# A minibinder against a DUF4189 domain: a study in side-chain recognition

The surface covered by the binder ran from the extended N-terminal loop of the target to the first turns of a helix, mixing exposed hydrophobic side chains with lysines. The target was a DUF4189 domain-containing protein from an uncultured Haemophilus species, and the binder was a 67-residue miniprotein.

Target sequence: PPILEFPNWWSVIAYNPQNGAFGYGEGSMIKPAQNKALKDCELASNDANKQHCQIVIEANHDCVALATGDSPGKYAAVRNSRVKRAEAEQEALAACKTNSANCSITFSACEK

Starting binder: VEAYIDRDGRVTLDRDGGDDPVSFSATAPDDYDLAREFYAIASNPDLTDEEYDAQAEDFLRRLEARR

Co-folded model of the target and the binder:
């Protein structure tokens, strides 16, 4: 049988725009990465709000970034095909600032 | 079902909220078919969250029964 190979590395952010909770998952397998992100977002949310957790970005072999603004509904998540975390963060900040006066990076990650 | 695979190919599964994780190695000869089976489930982008949870749970129960 063929050698098992891991050609993918997924990075997934889930976010709850009602309260600002987020979760992150990564790995070679898309479903566990999504599951980890959603479950962490749900654990950070209360029971009344956990159903609002949704995947806002997923990327394969890319960087992802999440910026949040003045309220939980003012956010941006991006991915880019570049290997530099700072570029993804700047893109997320720029996107977040189109609808919020104050934005900061809440999370970012690149494939290792 | 929570799952991850580390850099050395070790797969760890744990039920949501569980404290009894099960591990096997994608590179170990004795676990190769298990790793292939789970990887096919976990890497299938066409599964809904509910389908993944059901298939991953079924896999975990079968794994536990073999031990």
């Amino acid at each position: 049988p063929p050698i098992l190979e891991f050609p993918n590395w997924w990075s997934v952010i889930a976010y709850n725009p009602q309260n600002g909770a987020f979760g992150y998952g990564e790995g070679s397998m898309i479903k566990p990465a999504q599951n980890k992100a959603l479950k962490d977002c749900e654990l950070a949310s209360n029971d009344a709000n956990k159903q609002h957790c949704q995947i806002v970005i997923e990327a394969n072999h890319d960087c992802v970034a999440l910026a949040t603004g003045d309220s939980p509904g003012k956010y941006a998540a991006v991915r880019n095909s570049r290997v530099k975390r700072a570029e993804a963060e700047q893109e997320a900040l720029a996107a977040c600032k189109t609808n919020s006066a104050n934005c900061s990076i809440t999370f970012s990650a690149c494939e290792k | 079902v929570e799952a991850y695979i580390d850099r050395d190919g070790r797969v760890t599964l744990d039920r949501d909220g569980g404290d009894d994780p099960v591990s096997f190695s994608a590179t170990a000869p004795d676990d190769y078919d298990l790793a292939r089976e789970f990887y096919a489930i976990a890497s299938n982008p066409d599964l809904t969250d509910e389908e993944y949870d059901a298939q991953a749970e079924d896999f975990l129960r079968r794994l536990e029964a073999r031990r």

All structures and binding effects here were model predictions, and experiments might show otherwise.

At the start, the binder's first strand and first helix lay against the target's N-terminal loop and its M29–P32 segment. A binder loop and the second helix met target K31, P32 and N35. Each design carried mutations in the incumbent, the best binder up to that point, and was compared with it.

## Design 1: Y32F and L47W

By the predictions, Y32F with L47W appeared to compromise binding. Binder Y32, in the first helix, had rested on target P2, I3 and L4 and hydrogen-bonded to the P2 backbone, which phenylalanine cannot do. Loop residue L47 had bonded to target K31 through its backbone, which a bulky indole might displace. No reliable complex emerged to separate these possibilities.

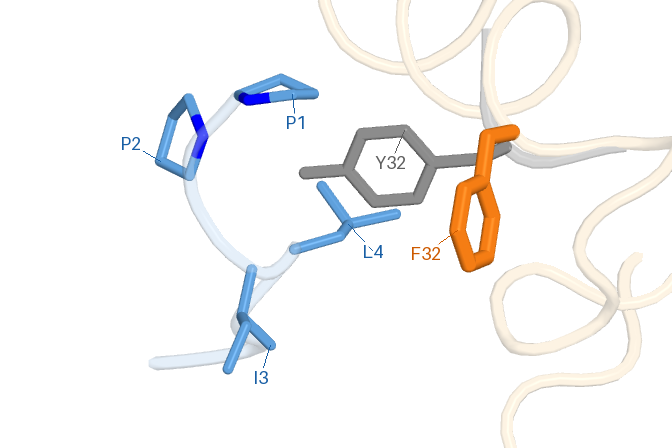
Y32F, overlaid on the incumbent's pose near target P2, I3 and L4, with the old side chain gray, the new one orange and target residues blue. These views use one predicted model apiece and draw its polar contacts as dashes; only those that persist from model to model count as bonds in the text.

## Design 2: G9S and Y39R

The G9S/Y39R variant probably bound much worse, by the model's estimate. Binder G9, in the second strand, had only grazed target F6, whereas Y39 in the first helix had packed against target F6 and M29. Arginine plausibly suited that hydrophobic patch poorly, but the variant could not be placed with confidence, and losing the flexible glycine may also have mattered.

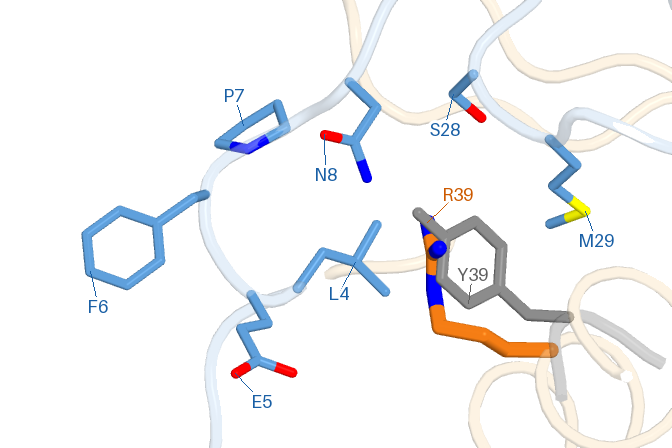
Y39R beside target L4, F6 and M29.

## Design 3: S43F

S43F greatly weakened predicted binding. The small serine, at the end of the binder's first helix, had lightly touched target S28, M29 and I30. The variant had no dependable binding geometry, suggesting that there was no room for a ring despite the hydrophobic neighbors.

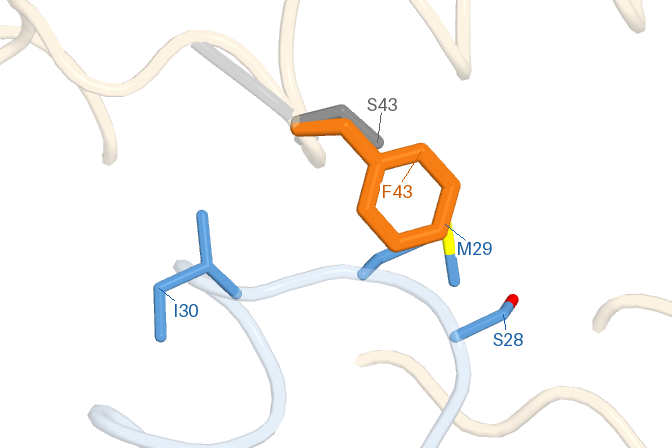
S43F, overlaid on the incumbent's pose near target S28, M29 and I30.

## Design 4: N44Q and L47V

In silico, N44Q with L47V looked like a step down. Both lay in the binder loop facing target K31, which N44 brushed and the L47 backbone hydrogen-bonded. A β-branched valine or a longer amide could have reshaped this loop, although the modelled complex was too uncertain to tell.

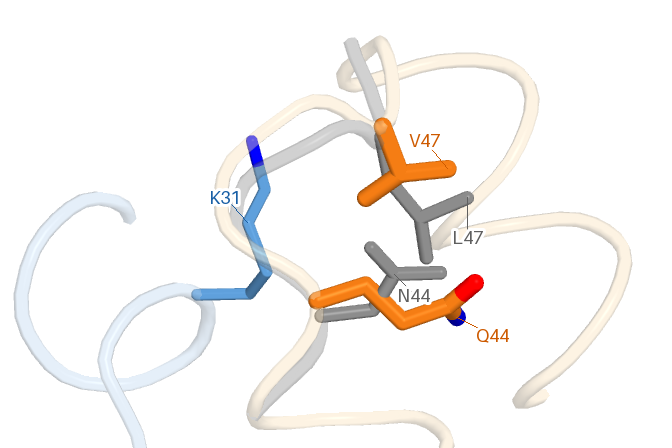
N44Q and L47V beside target K31.

## Design 5: Y39Q

In the calculations, Y39Q appeared to impair binding. The binder's tyrosine had lain against target F6 and M29, and with glutamine no convincing pose was found. Since this mutation stood alone, it implicated the tyrosine directly, probably because a flexible amide covers hydrophobic groups less well than a broad ring.

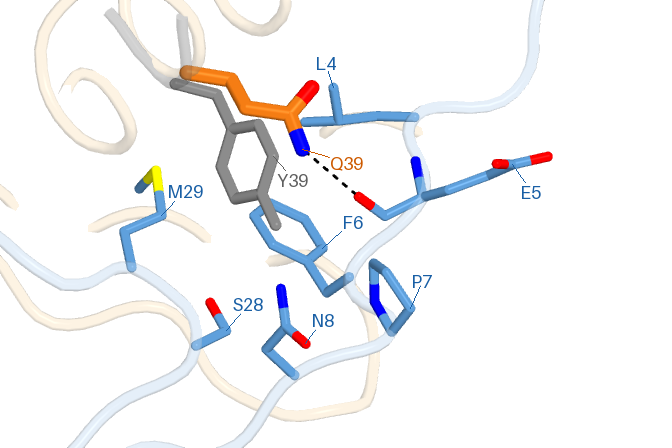
Y39Q beside target L4, F6 and M29.

## Design 6: P45R and T48S

The P45R/T48S variant probably bound better, according to the model, and became the incumbent. In the binder loop, P45 had scarcely reached target I30. Arginine packed against target W10 and I30 and formed a salt bridge with target E58, using both its aliphatic stem and its charged tip. Binder S48 grazed target K31 just as threonine had. The contacts pointed to R45, though neither mutation was tested alone.

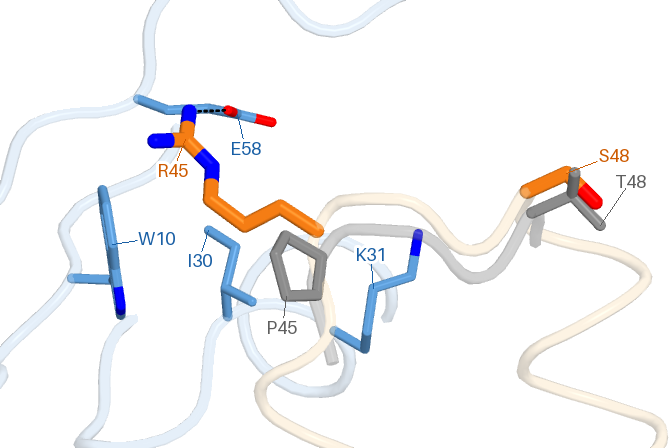
P45R and T48S with target W10, I30, K31 and E58.

## Design 7: D16E

D16E weakened predicted binding. Binder D16, in a loop, had packed against target K39 and formed a salt bridge with it, while glutamate made only glancing contact. The charge was unchanged, so the extra methylene seemed to have carried the carboxylate out of position.

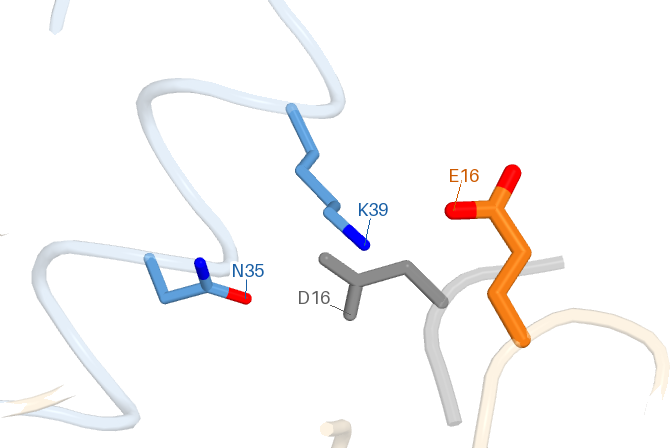
D16E near target N35 and K39.

## Design 8: A3E and F38T

Computationally, A3E with F38T looked like a severe downgrade. Binder A3, in the first strand, had rested on target P32, and F38, in the first helix, on target M29. The mutations put a charge beside a proline ring and exchanged a large hydrophobe for a small polar residue. Either could explain why no credible pose remained.

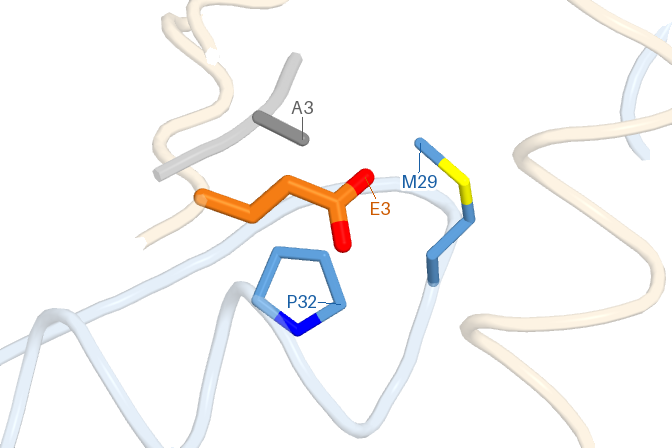
A3E beside target M29 and P32.

## Design 9: G17S and N44D

As modelled, G17S with N44D appeared to compromise binding. Binder G17 had brushed target K39, and serine kept no consistent contact. Binder D44 stayed as marginal to target I30 and K31 as asparagine had been, gaining no salt bridge with the lysine. These small changes at two loop positions did not clearly explain the result.

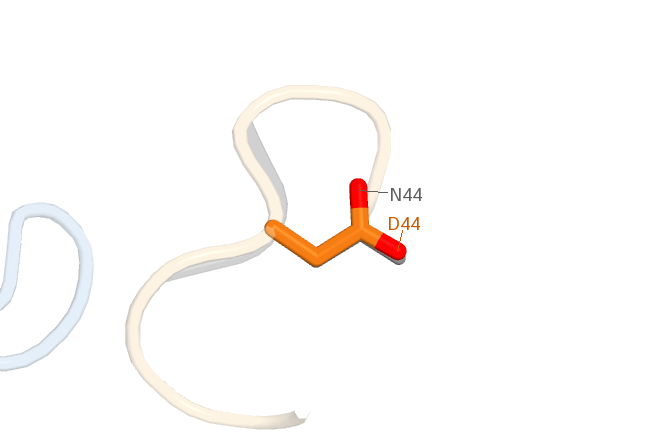
N44D, with no target residue close enough to be drawn.

## Design 10: Y32I and A42Q

The Y32I/A42Q variant was predicted to bind far worse, and its placement was unreliable. Isoleucine removed the binder ring that had covered target P2, I3 and L4. Binder A42, in the first helix, had nestled against target M29 and P32, with backbone hydrogen bonds to target I30 and K31. So close an approach probably left little space for glutamine, although the two effects were confounded.

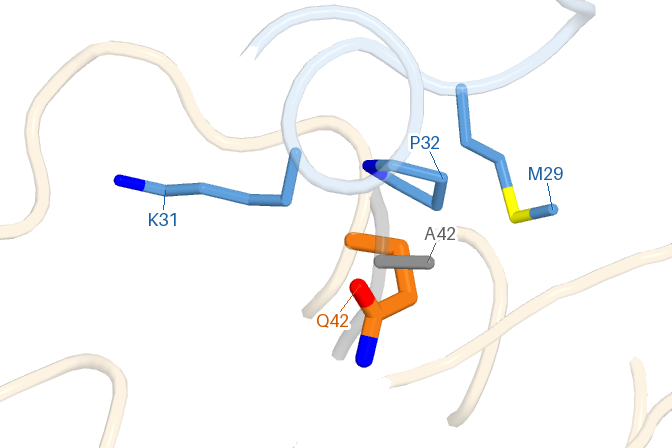
A42Q beside target M29, K31 and P32.

## Design 11: D16R and R45V

Together, D16R and R45V sharply weakened predicted binding. Binder D16 had paired with target K39, and R45 had paired with target E58 while lying on W10 and I30. Arginine at 16 would face a like charge, and valine at 45 could form no salt bridge. The lack of a trustworthy pose was consistent with losing both ion pairs.

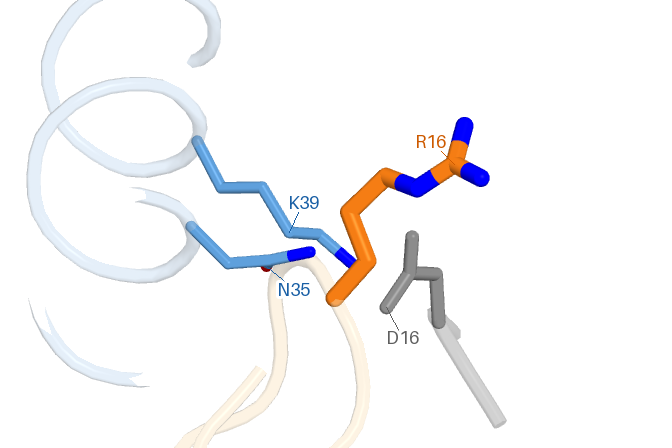
D16R, overlaid on the incumbent's pose near target N35 and K39.

## Design 12: N44Y and D53S

In silico, N44Y with D53S looked like a large setback, with no well-defined complex. Binder N44 had only skimmed target I30 and K31, and D53, in the second helix, target N35. Such light contacts offered little explanation. Asparagine may have supported the loop's shape, since every design replacing it fared worse, though always alongside another mutation.

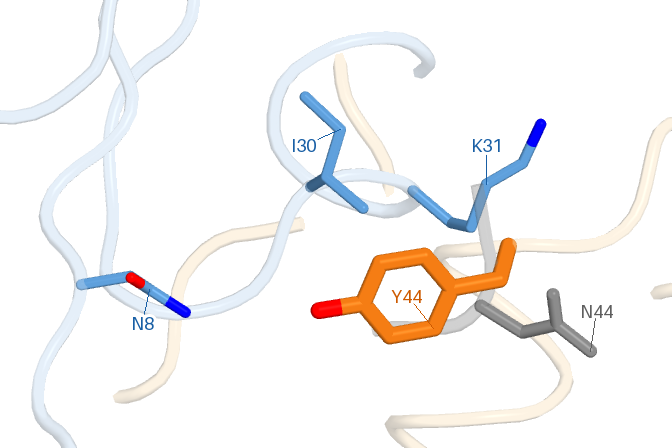
N44Y, overlaid on the incumbent's pose near target N8, I30 and K31.

## Design 13: A3Y and Y39W

By the predictions, A3Y with Y39W appeared to damage binding severely. Both enlarged a binder side chain that was already in contact, A3 with target P32 and Y39 with target F6 and M29. Crowding was a reasonable inference, but without a reliable pose it could not be assigned to either site.

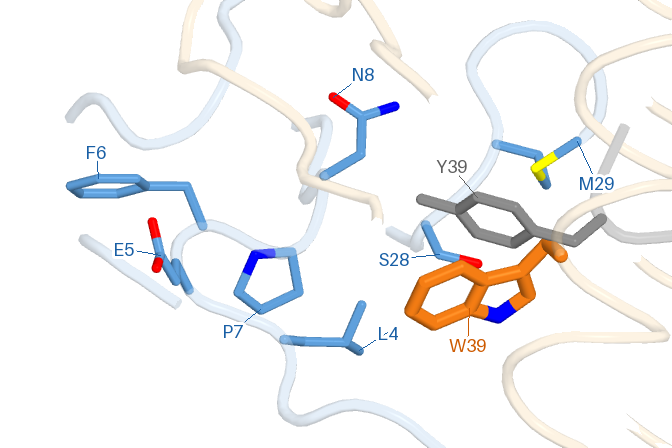
Y39W beside target L4, F6 and M29.

## Design 14: I5V and D53E

The I5V/D53E variant probably bound better, as computed, and replaced the incumbent. In the binder's first strand, valine kept isoleucine's packing against target F6 and M29 with a smaller side chain that also suits β-structure. Binder E53 touched target N35 as lightly as aspartate had. The contacts thus left the gain unexplained.

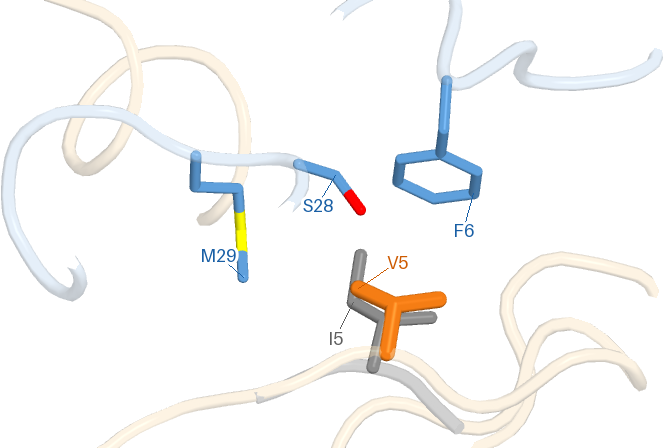
I5V beside target F6, S28 and M29.

## Design 15: Y39M and A42E

Y39M with A42E greatly weakened predicted binding and left the pose unresolved. Binder Y39 had by now been covering target L4 as well as F6 and M29, and methionine offered hydrophobicity without a flat ring. Glutamate brought bulk and charge to the site where binder A42 had fitted against target M29 and P32. Either mismatch might have sufficed.

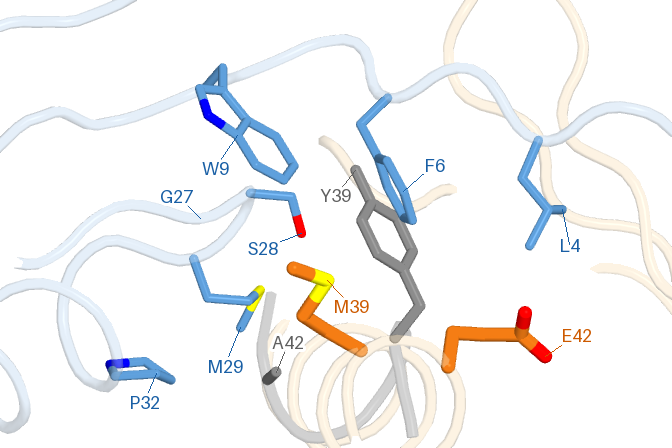
Y39M and A42E with target L4, F6, M29 and P32.

## Design 16: Y4T and Y32S

In the model, Y4T with Y32S looked like a major downgrade. Binder Y4, in the first strand, had grazed target M29, and Y32 had packed on target P2 and L4. Neither replacement held a lasting contact. Binder Y39 also lost target F6, while binder E53 gained a salt bridge with target K39. The new ion pair apparently could not offset the reduced packing along the target's N-terminal loop.

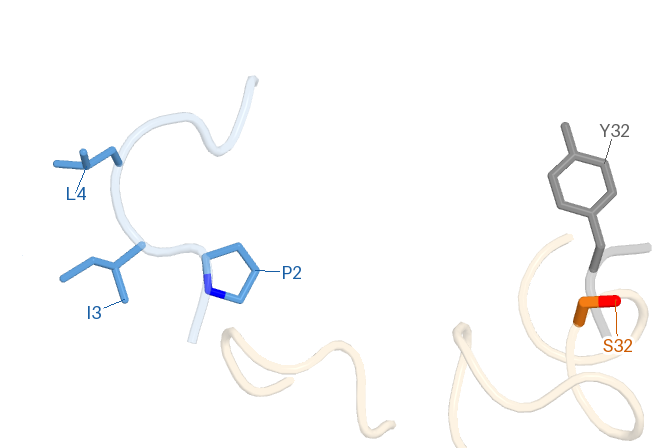
Y32S near target P2, I3 and L4.

## Design 17: A3K and E53H

In the calculations, A3K with E53H appeared to compromise binding heavily, and no pose was dependable. Lysine replaced the binder methyl group that had lain on target P32, in a region flanked by target lysines. Histidine removed a binder acid near target N35. Both crowding and a poorer charge match were plausible.

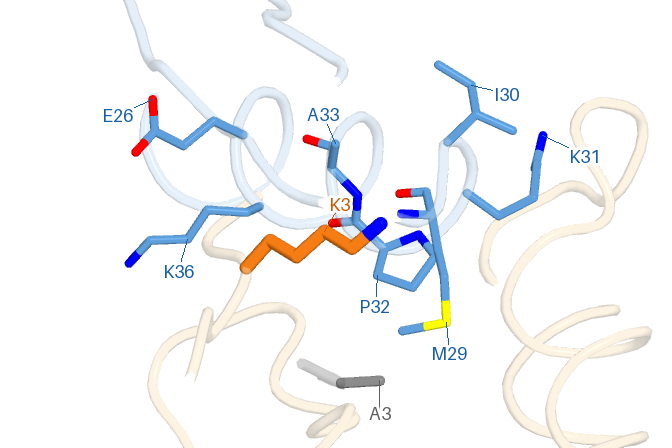
A3K, overlaid on the incumbent's pose near target M29, K31, P32 and K36.

## Design 18: R61D

The R61D variant was predicted to bind far better and became the incumbent. Position 61, in the binder's second helix, had no persistent target contact before or after, yet the interface shifted. The backbone of binder V1 gained a hydrogen bond to target K39, and binder Y4 packed on target W9, although binder E2 came near the like-charged target D40.

Binder V5 lost its packing on target F6, binder F38 lost target M29, and binder A42 lost its backbone bond to target I30. The benefit was presumably indirect, perhaps through the binder's own conformation or a more negative charge opposite a lysine-rich helix.

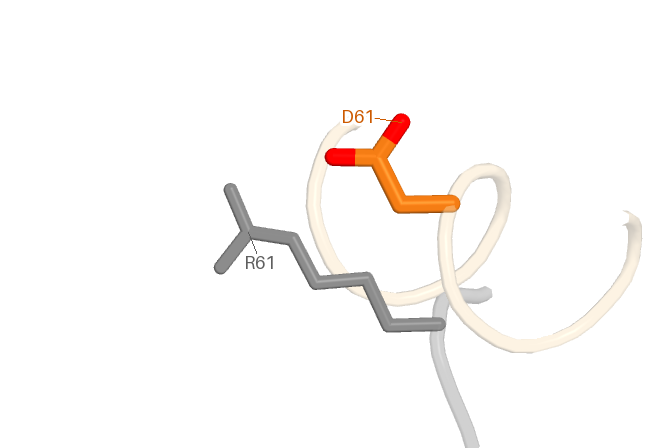
R61D, with no target residue close enough to be drawn.

## Design 19: R7A and Y39Q

R7A with Y39Q weakened predicted binding. Binder loop residue R7 had packed on target W9 and E111 and formed a salt bridge with the latter, all of which alanine gave up. Binder Q39 retained target L4 and F6 and hydrogen-bonded to the target E5 backbone, but lost M29.

Elsewhere, binder V5 and A26 picked up target F6, and binder F38 regained target M29. The V1 bond, the Y4 packing and the E2–D40 proximity seen in design 18 disappeared. Since Y39Q had fared worse alone, the separate cost of R7A remained unknown.

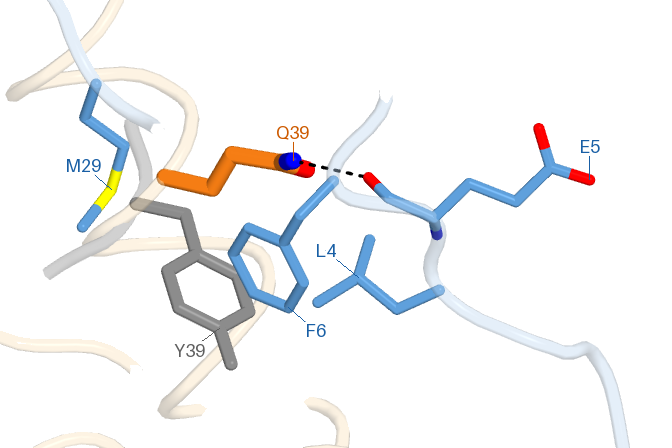
Y39Q beside target L4, E5, F6 and M29.

## The best design

Design 18 was the best overall. It carried I5V, P45R, T48S, D53E and R61D, had a confidently modelled interface, and was predicted to bind far better than the starting sequence.

Final binder: VEAYVDRDGRVTLDRDGGDDPVSFSATAPDDYDLAREFYAIASNRDLSDEEYEAQAEDFLDRLEARR

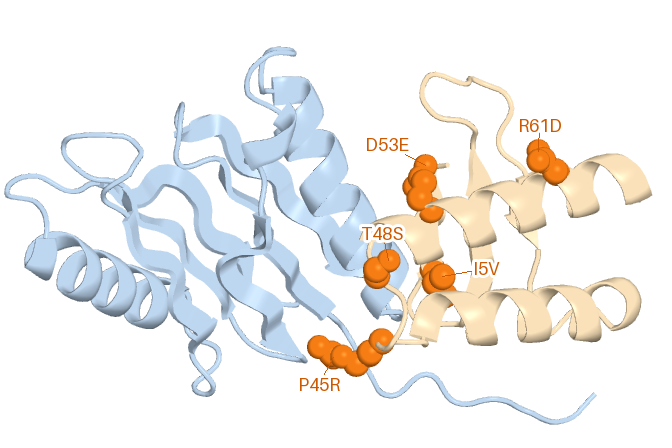
The final complex, with the target pale blue, the binder pale orange and the side chains that differed from the start as orange spheres.

## What this target asked of a binder

The predictions favored a closely fitted hydrophobic center. Binder Y39 covered target L4, F6 and M29, and binder Y32 covered target P1, P2 and L4. No design replacing either tyrosine improved, although only Y39 was tested alone. Small residues were favored where the chains came closest, with binder A3 and A42 against target P32 and serine at 43. Binder F38 and Y52 also packed on that proline, Y4 lay on target W9, and the backbones of binder V5, A42 and L47 hydrogen-bonded to the target.

Around this center, the predictions favored complementary charges of suitable length: binder D16 and E53 for target K39, binder R45 for target E58, and binder R7 for target E111. Aspartate was also preferred to arginine at binder position 61, outside the interface. The changes to avoid, on this evidence, were added bulk at binder positions 3, 42 and 43, loss of either central tyrosine, and lengthening or charge reversal at position 16.